Student: What surface of the target does this antibody Fv cover?

Tutor: A mostly helical face of a Bacillus ArpU family transcriptional regulator, with acidic and basic side chains among hydrophobic ones. All structures and outcomes here are computed, and no experiment supports them.

Student: The target sequence is: MGAEQLSLLPAIDEKQVRNALIKELKVYRALKVKEENRKEQEANDATGLFPSLRNQEVLNELKVRQIERALENSLDEIEQDIIRMKYLTSRVVKDLEVCEELGLKKDRYYKLKKQATFNLSTALGII

The starting binder is: VH: QITLKESGPTLVKPTQTLTLTCTVSGFSLTKHSVHWIRQPPGKALEWLGVILDDDDKRYNAAFMSRLTITKDNSKNQVVLTMNNMDPVDTATYYCARRAGIYFGLAYWGQGTLVTVSS VL: DIQMTQSPSSLSASVGDRVTITCKASQDGGYPVAWYQQKPGKAPKLLIYDIAFRQTGVPDRFSGSGYGTDFTFTISSLQPEDIATYFCQQYRIMLLTFGQGTKLEIK

Here is the predicted structure of the unmutated complex.
């Protein structure tokens, strides 16, 4: 009886969970931009400015709403700040820079980031 | 409904200590930070400081030596204390909360004007 | 550390005009910028967060843009109720920094 049988339910792969979450957060950021572009097109009578390969506005709005609810309600404010600075900005922000900006020691930062990633992934049903 | 309301004295003499209370409703102080901002008449907004959800605090360096922010989570109150008041400290004082995950202060109290004069 | 220099300090325009207000950050930290409207005797009202996103309930004529250190707030067609002072603000946990304001009047 090897260790493989003792793990019939696979252990959580933290890297896989983080990568799945980051992918969803990037989609969320794109959907927020899409919403602003749509409002601008409507204000200028310019709907259809770009071709649409999918028309899933209800599902997109639901995804935005659920991600925002999860960010607001599954994370403490400092955890929200970590996620936003790290994953919801237009530029790549290094972990050390986030630590310095938020006034966090390195060990505390990584603990909070891991906790935030896990809680957010749970709220979204990724795990 | 999220609300914040400032209360305290409207007149303070020079050198006295100002104590203002921000009473909040519709959210928990254990989940959200609260900021203090002031605005001298006809001038720009000045950020004073913040008390975080975990009771940690950040102060504007310009006020740090005479500024204290505390809170009582069970009373839904955030308290600003500013020592050694001077006529230049005459301003409208606000407490405010950010809009969830976004930067930017979406929820403001109505403000309270504090006049510092003899 | 970061200063937000807002221009112009005052502006007069006609109803229907396109109005543009700028803010310049003293350094590029990559921090988000917000824009507020403040009417006399009232608390500021958040209009734009994270450079370009409108707060819920804010009319489409209000918009924001920018990158690096240069940020712009635009009213596409000025309305009479838009008479106010407008402030930019850059958020950092350690320090929130407000621009000095732009007083907007209608001719």
């Amino acid at each position: 009886m090897g260790a493989e049988q003792l793990s019939l339910l696979p252990a959580i792969d933290e890297k896989q969970v983080r990568n799945a979450l980051i992918k969803e957060l990037k989609v969320y950021r794109a959907l927020k931009v899409k919403e602003e572009n749509r409002k601008e097109q409507e204000a200028n009578d310019a709907t259809g400015l770009f071709p649409s390969l999918r028309n899933q506005e209800v599902l997109n709005e639901l995804k935005v709403r659920q991600i925002e609810r999860a960010l607001e309600n599954s994370l403490d404010e400092i955890e929200q700040d970590i996620i936003r600075m790290k994953y919801l900005t237009s530029r790549v922000v290094k972990d050390l820079e986030v630590c310095e900006e938020l006034g966090l020691k390195k060990d505390r930062y990584y603990k909070l980031k891991k906790q935030a990633t896990f809680n957010l992934s749970t709220a979204l049903g990724i795990i | 409904q999220i609300t914040l309301k400032e209360s305290g004295p409207t007149l303070v003499k020079p050198t006295q200590t100002l104590t203002l209370t921000c009473t909040v409703s519709g959210f928990s102080l254990t989940k959200h930070s609260v900021h203090w901002i002031r605005q001298p008449p006809g001038k720009a907004l000045e950020w004073l400081g913040v008390i975080l959800d975990d009771d940690d605090k950040r102060y504007n360096a310009a006020f740090m030596s005479r500024l204290t922010i505390t809170k009582d989570n069970s009373k839904n109150q955030v308290v600003l204390t500013m020592n050694n008041m001077d006529p230049v400290d005459t301003a409208t004082y606000y407490c405010a909360r950010r809009a969830g995950i976004y930067f930017g202060l979406a929820y403001w109290g109505q403000g309270t004007l504090v006049t510092v004069s003899s | 550390d970061i200063q937000m220099t807002q221009s112009p300090s005052s502006l007069s325009a006609s109803v229907g005009d396109r109005v543009t207000i700028t803010c310049k950050a003293s350094q590029d930290g990559g921090y988000p910028v917000a824009w507020y409207q403040q009417k006399p005797g009232k608390a500021p009202k958040l209009l734009i967060y994270d450079i370009a996103f409108r707060q819920t309930g804010v009319p489409d004529r209000f918009s924001g843009s920018g990158y690096g250190t240069d940020f712009t707030f635009t009213i596409s067609s000025l309305q009479p109720e838009d008479i106010a002072t407008y402030f930019c603000q850059q958020y950092r946990i350690m320090l929130l920094t407000f621009g000095q304001g732009t007083k907007l009047e209608i001719k």

Tutor: Numbering runs sequentially along each chain. Binder residues carry VH or VL; all others belong to the target. Each design is compared with the reference, the best so far.

Student: VH Asp53 in CDR-H2 sits near Asp76 and hydrogen-bonds to the Glu77 backbone. Should VH Asp53→Asn be avoided?

Tutor: No, it boosts predicted binding and becomes the reference. Asparagine packs against Asp76 and Ile78, hydrogen-bonding to Asp76 and the Ile78 backbone. Removing a negative charge probably relieves repulsion from this acidic patch.

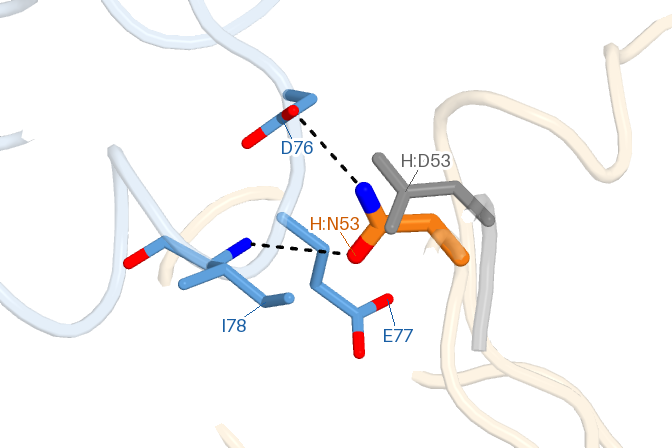
VH Asp53→Asn beside Asp76, Glu77 and Ile78, with the old side chain gray, the new one orange and target residues blue. Dashes in these pictures mark polar contacts in a single prediction; a bond that most other predictions lack is treated as absent in the text.

Student: VH Arg58 in CDR-H2 hydrogen-bonds to the Leu102 backbone. What is the expected effect of VH Arg58→Tyr?

Tutor: It is expected to diminish binding greatly. Tyrosine only grazes Leu102 and Gly103, and likely cannot reproduce the bond made by arginine's long, flexible side chain.

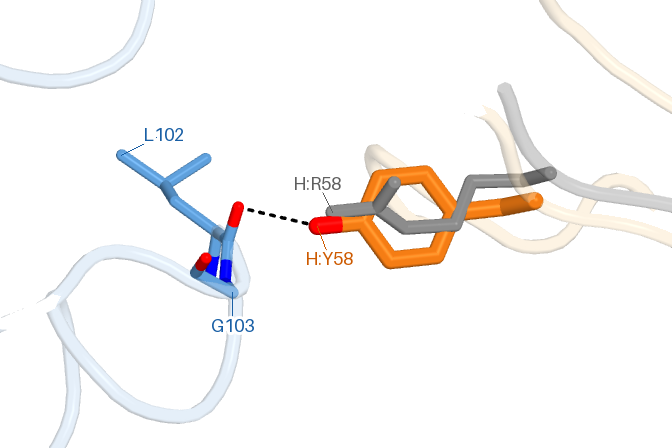
VH Arg58→Tyr near Leu102 and Gly103.

Student: VH Phe103 in CDR-H3 brushes Arg84. True or false: VH Phe103→Gln would boost affinity.

Tutor: False; predicted affinity goes down. Glutamine finds no lasting contact and the binder shifts, losing interactions with Leu71, Tyr28 and Lys32, though VH Ile101 gains Asp81. Those losses may be responsible, but the contacts don't explain the shift.

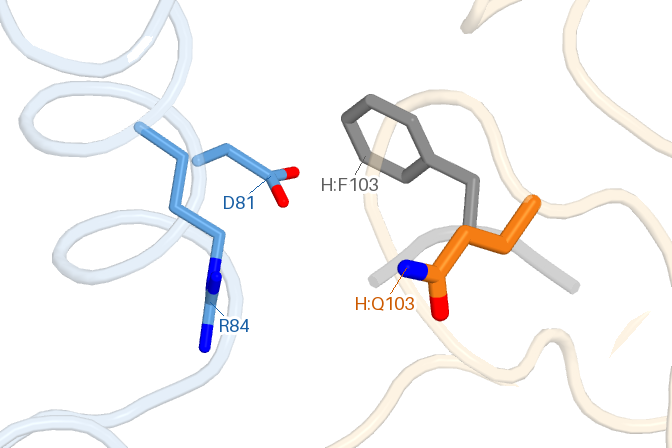
VH Phe103→Gln near Asp81 and Arg84.

Student: VH Lys31 in CDR-H1 shares a backbone-to-backbone hydrogen bond with Glu77. Quick check on VH Lys31→Arg: gain, loss, or wash?

Tutor: A predicted wash, so lysine stays. Arginine keeps that bond and adds others to the backbones of Glu72, Asn73 and Leu75, perhaps merely replacing bonds to water.

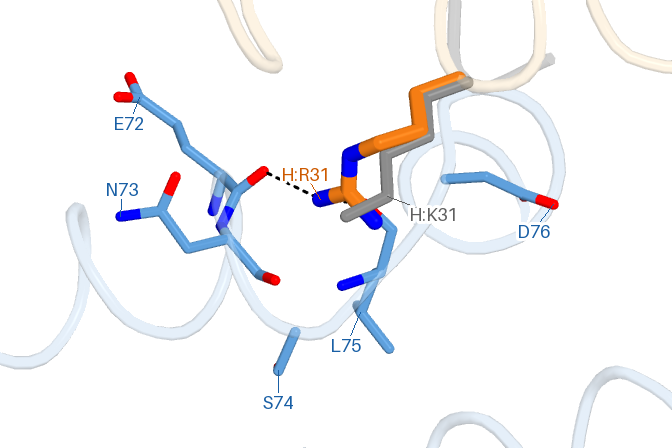
VH Lys31→Arg alongside Glu72 through Asp76.

Student: VH Asn53 engages Asp76 and Ile78. Would VH Asn53→Tyr hurt how the binder sticks?

Tutor: No real effect is predicted, and asparagine stays. Tyrosine lies against Asp76, Glu77 and Ile78 without asparagine's hydrogen bonds. That both neutral residues serve suggests that losing the charge matters most.

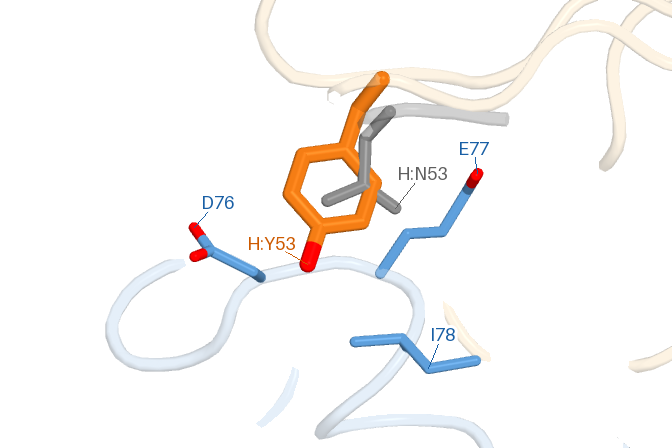
VH Asn53→Tyr beside Asp76, Glu77 and Ile78.

Student: VL Ile93 in CDR-L3 rests against Met85 and Leu102. What would you expect VL Ile93→Pro to do to binding?

Tutor: Probably nothing, by prediction, so the reference stands. Proline keeps Leu102 and exchanges Met85 for Asp81, apparently an even trade.

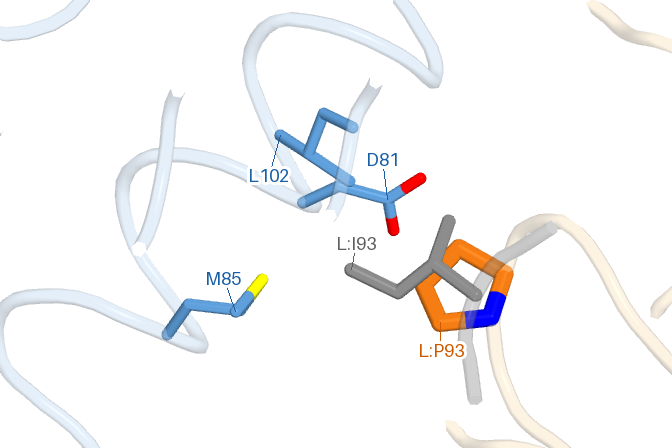
VL Ile93→Pro among Asp81, Met85 and Leu102.

Student: VL Tyr31 in CDR-L1 packs against Glu101 and hydrogen-bonds to it. Should VL Tyr31→Phe be avoided?

Tutor: Not necessarily; it is modelled as neutral, though not adopted. The ring still meets Glu101, so the lost hydroxyl bond seems to contribute little.

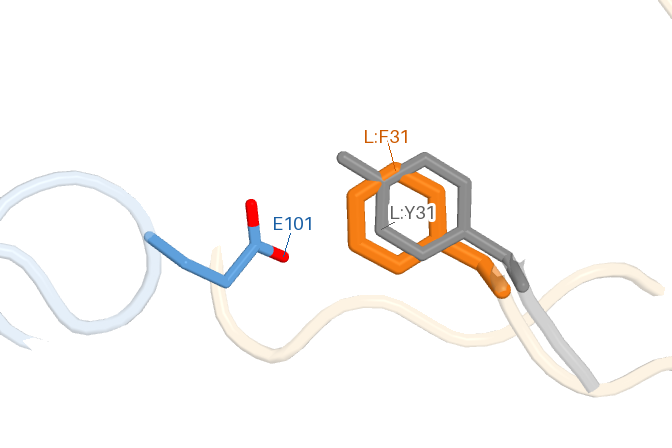
VL Tyr31→Phe next to Glu101.

Student: VH Ser33 in CDR-H1 hydrogen-bonds to Glu77 through both backbone and side chain. Briefly, what is the expected effect of VH Ser33→Tyr?

Tutor: It is expected to enhance binding, and this design becomes the reference. Tyrosine keeps the backbone bond, spreads across Glu77, Ile78 and Asp81, and hydrogen-bonds to Asp81. It probably fills space that serine leaves empty while placing a donor by an acid.

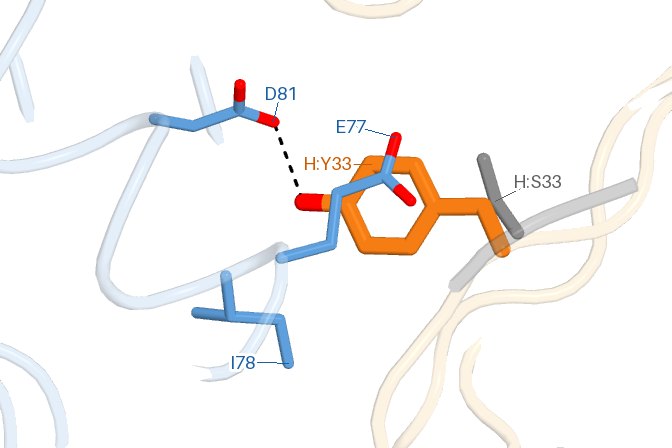
VH Ser33→Tyr beside Glu77, Ile78 and Asp81.

Student: VL Met94 in CDR-L3 contacts Leu102. True or false: VL Met94→Leu would raise affinity.

Tutor: False; computed affinity stays level, and methionine remains. Leucine also meets Leu102, plausibly an equivalent hydrophobic contact, although VH Arg58 loses its bond to the Gly103 backbone.

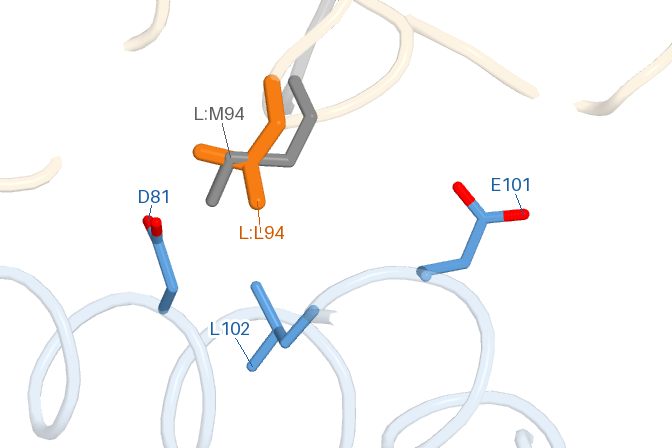
VL Met94→Leu near Asp81, Glu101 and Leu102.

Student: In this reference, VH Lys31 leans on Asp76 besides bonding to Glu77. VH Lys31→Arg here: gain, loss, or wash?

Tutor: Again a predicted wash, and not kept. Both contacts persist, and arginine bonds to the Glu72 and Leu75 backbones. The cost of immobilizing a flexible side chain may cancel the benefit.

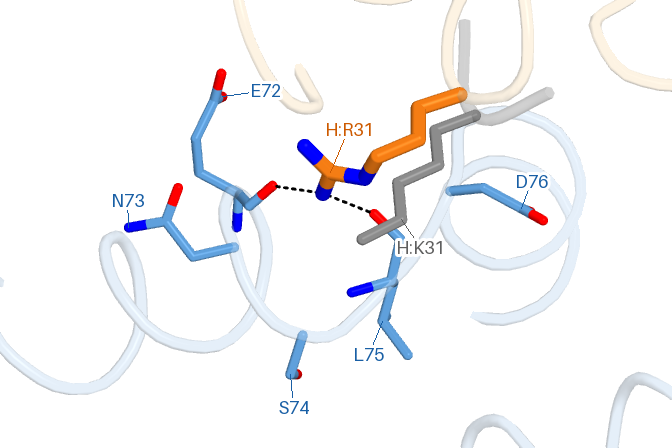
VH Lys31→Arg with the stretch from Glu72 to Asp76.

Student: VH Leu52 in CDR-H2 skims Ile78, while VL Phe53 in CDR-L2 lies against Lys32 and Glu36. Would VH Leu52→Ile together with VL Phe53→Tyr hurt binding?

Tutor: Yes, the pair is predicted to hurt badly. Isoleucine only brushes Arg108, and tyrosine scarcely meets Lys32 and Glu36. VH Asn53 loses Asp76 and VH Tyr33 its packing against Asp81, which probably outweighs a new salt bridge from VH Asp56 to Arg108. Neither replacement can be blamed individually.

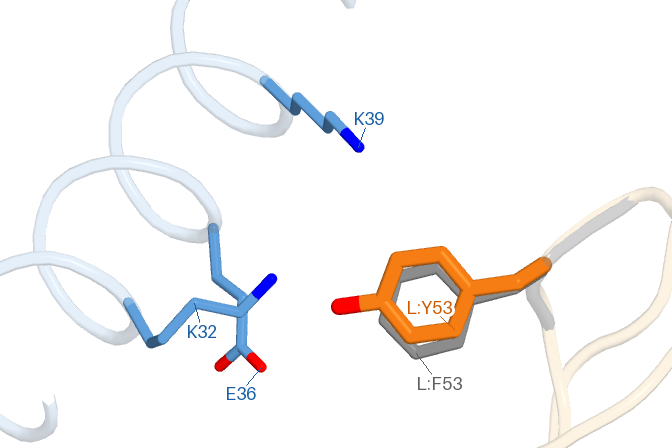
VL Phe53→Tyr near Lys32, Glu36 and Lys39, with the old binder laid onto the new pose.

Student: VH Tyr33 covers Glu77, Ile78 and Asp81, and VH Gly100 in CDR-H3 lightly touches Glu72 and Gln80. What would VH Tyr33→Trp with VH Gly100→Ala do to binding?

Tutor: Weaken it sharply, the prediction says. Tryptophan keeps Glu77 and Ile78 but loses Asp81, alanine presses on Glu72, and VH Asn53 loses its bond to the Ile78 backbone. Added bulk at either position could disturb the fit; their effects cannot be separated.

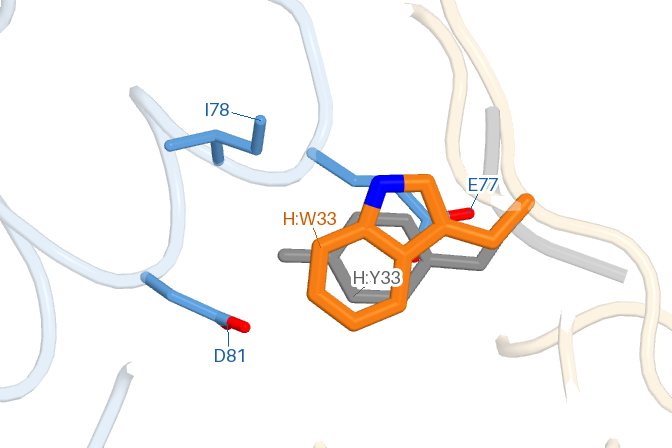
VH Tyr33→Trp beside Glu77, Ile78 and Asp81.

Student: VH Phe103 now rests on Arg84. True or false: VH Phe103→Ser would boost affinity.

Tutor: False; predicted affinity stays level, and the reference holds. Serine makes no stable contact, but the VH Ile101 backbone bonds to Arg84. The ring seems dispensable, so its absence alone is unlikely to explain the glutamine result.

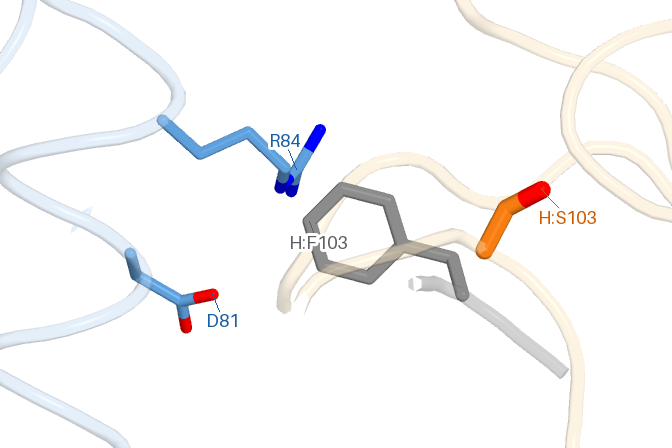
VH Phe103→Ser near Asp81 and Arg84.

Student: VH Phe103 meets Arg84, and VL Ile93 touches Asp81, Met85 and Leu102. VH Phe103→Pro plus VL Ile93→Pro: gain, loss, or wash?

Tutor: A predicted gain, and both enter the reference. VH Pro103 retains Arg84, and VL Pro93 retains Asp81 and Leu102. The VH Ile101 backbone bonds to Arg84, though that residue now lies near the like-charged VH Arg98. Proline may stiffen the loops favorably, but neither replacement earns sole credit: VL Pro93 alone is neutral in an earlier reference, and VH Pro103 is not isolated.

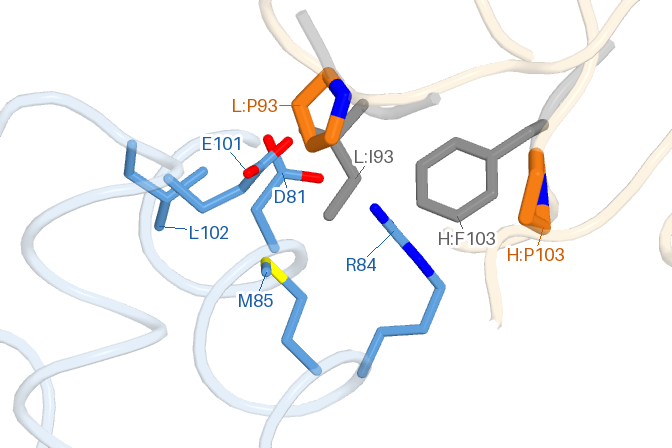
VL Ile93→Pro and VH Phe103→Pro among Asp81, Arg84, Met85, Glu101 and Leu102.

Student: VL Met94 still contacts Leu102. Would VL Met94→Ala hurt binding?

Tutor: No, the modelled effect is negligible, and methionine stays. Alanine loses Leu102, and VH Arg58 loses its bond to Gly103, suggesting that both interactions are minor.

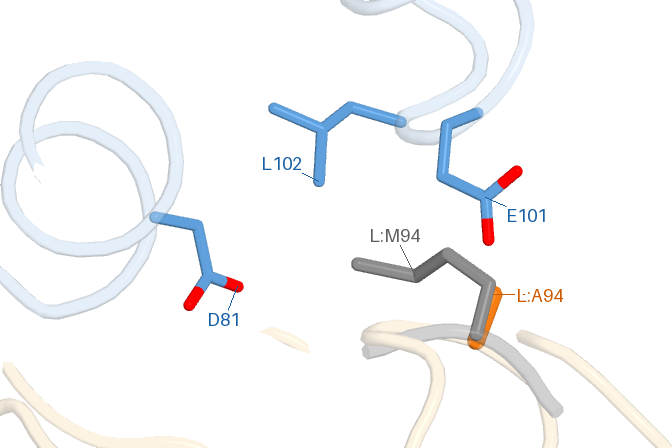
VL Met94→Ala near Asp81, Glu101 and Leu102.

Student: VL Gly30 in CDR-L1 has no consistent target contact. What would VL Gly30→Asp do to binding strength, if anything?

Tutor: No change is expected, so glycine stays. Aspartate packs against Arg91 and forms a salt bridge, whose benefit may be spent on shedding water.

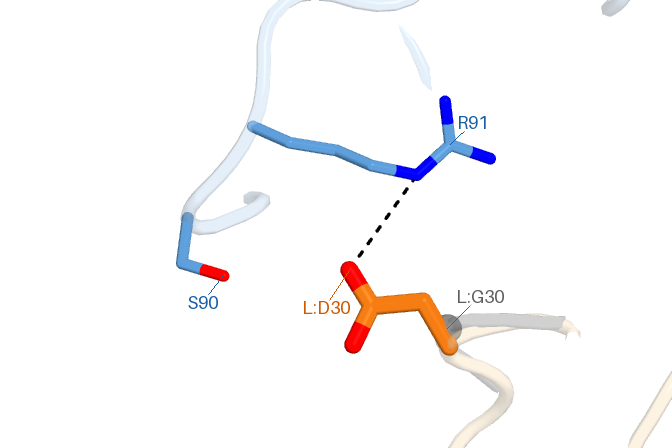
VL Gly30→Asp beside Ser90 and Arg91.

Student: Which design is best overall?

Tutor: The one carrying VH Ser33→Tyr, VH Asp53→Asn, VH Phe103→Pro and VL Ile93→Pro. It is predicted to bind far better than the start, with a confidently modelled interface.

Its sequence is: VH: QITLKESGPTLVKPTQTLTLTCTVSGFSLTKHYVHWIRQPPGKALEWLGVILNDDDKRYNAAFMSRLTITKDNSKNQVVLTMNNMDPVDTATYYCARRAGIYPGLAYWGQGTLVTVSS VL: DIQMTQSPSSLSASVGDRVTITCKASQDGGYPVAWYQQKPGKAPKLLIYDIAFRQTGVPDRFSGSGYGTDFTFTISSLQPEDIATYFCQQYRPMLLTFGQGTKLEIK

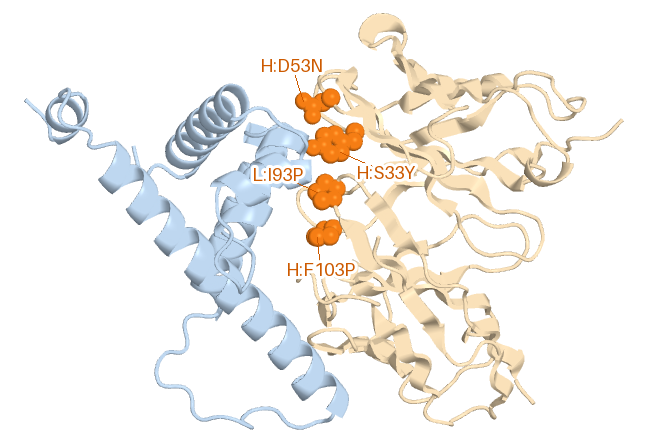
The whole final complex, with the target pale blue, the binder pale orange and side chains that differ from the start as orange spheres.

Student: What does this target want from a binder?

Tutor: The predictions favor a close fit around Asp76, Glu77, Ile78 and Asp81: a neutral residue at VH 53, and tyrosine's ring and hydroxyl at VH 33. They also favor arginine at VH 58 to reach the Leu102 backbone, and prolines together at VH 103 and VL 93.

Unvaried residues complete the modelled interface. VH Arg98 forms salt bridges with Glu77 and Asp81, VH Ile101 packs against Leu71, and VH Tyr102 hydrogen-bonds to Tyr28 and Glu68. VL Asp50, VL Arg54 and VL Arg92 pair with Arg29, Glu36 and Glu101, respectively.

The predictions disfavor aspartate at VH 53, tyrosine at VH 58 and glutamine at VH 103, as well as VH Ile52 with VL Tyr53, and VH Trp33 with VH Ala100. Extra polar contacts from VH 31 or VL 30 bring no predicted advantage.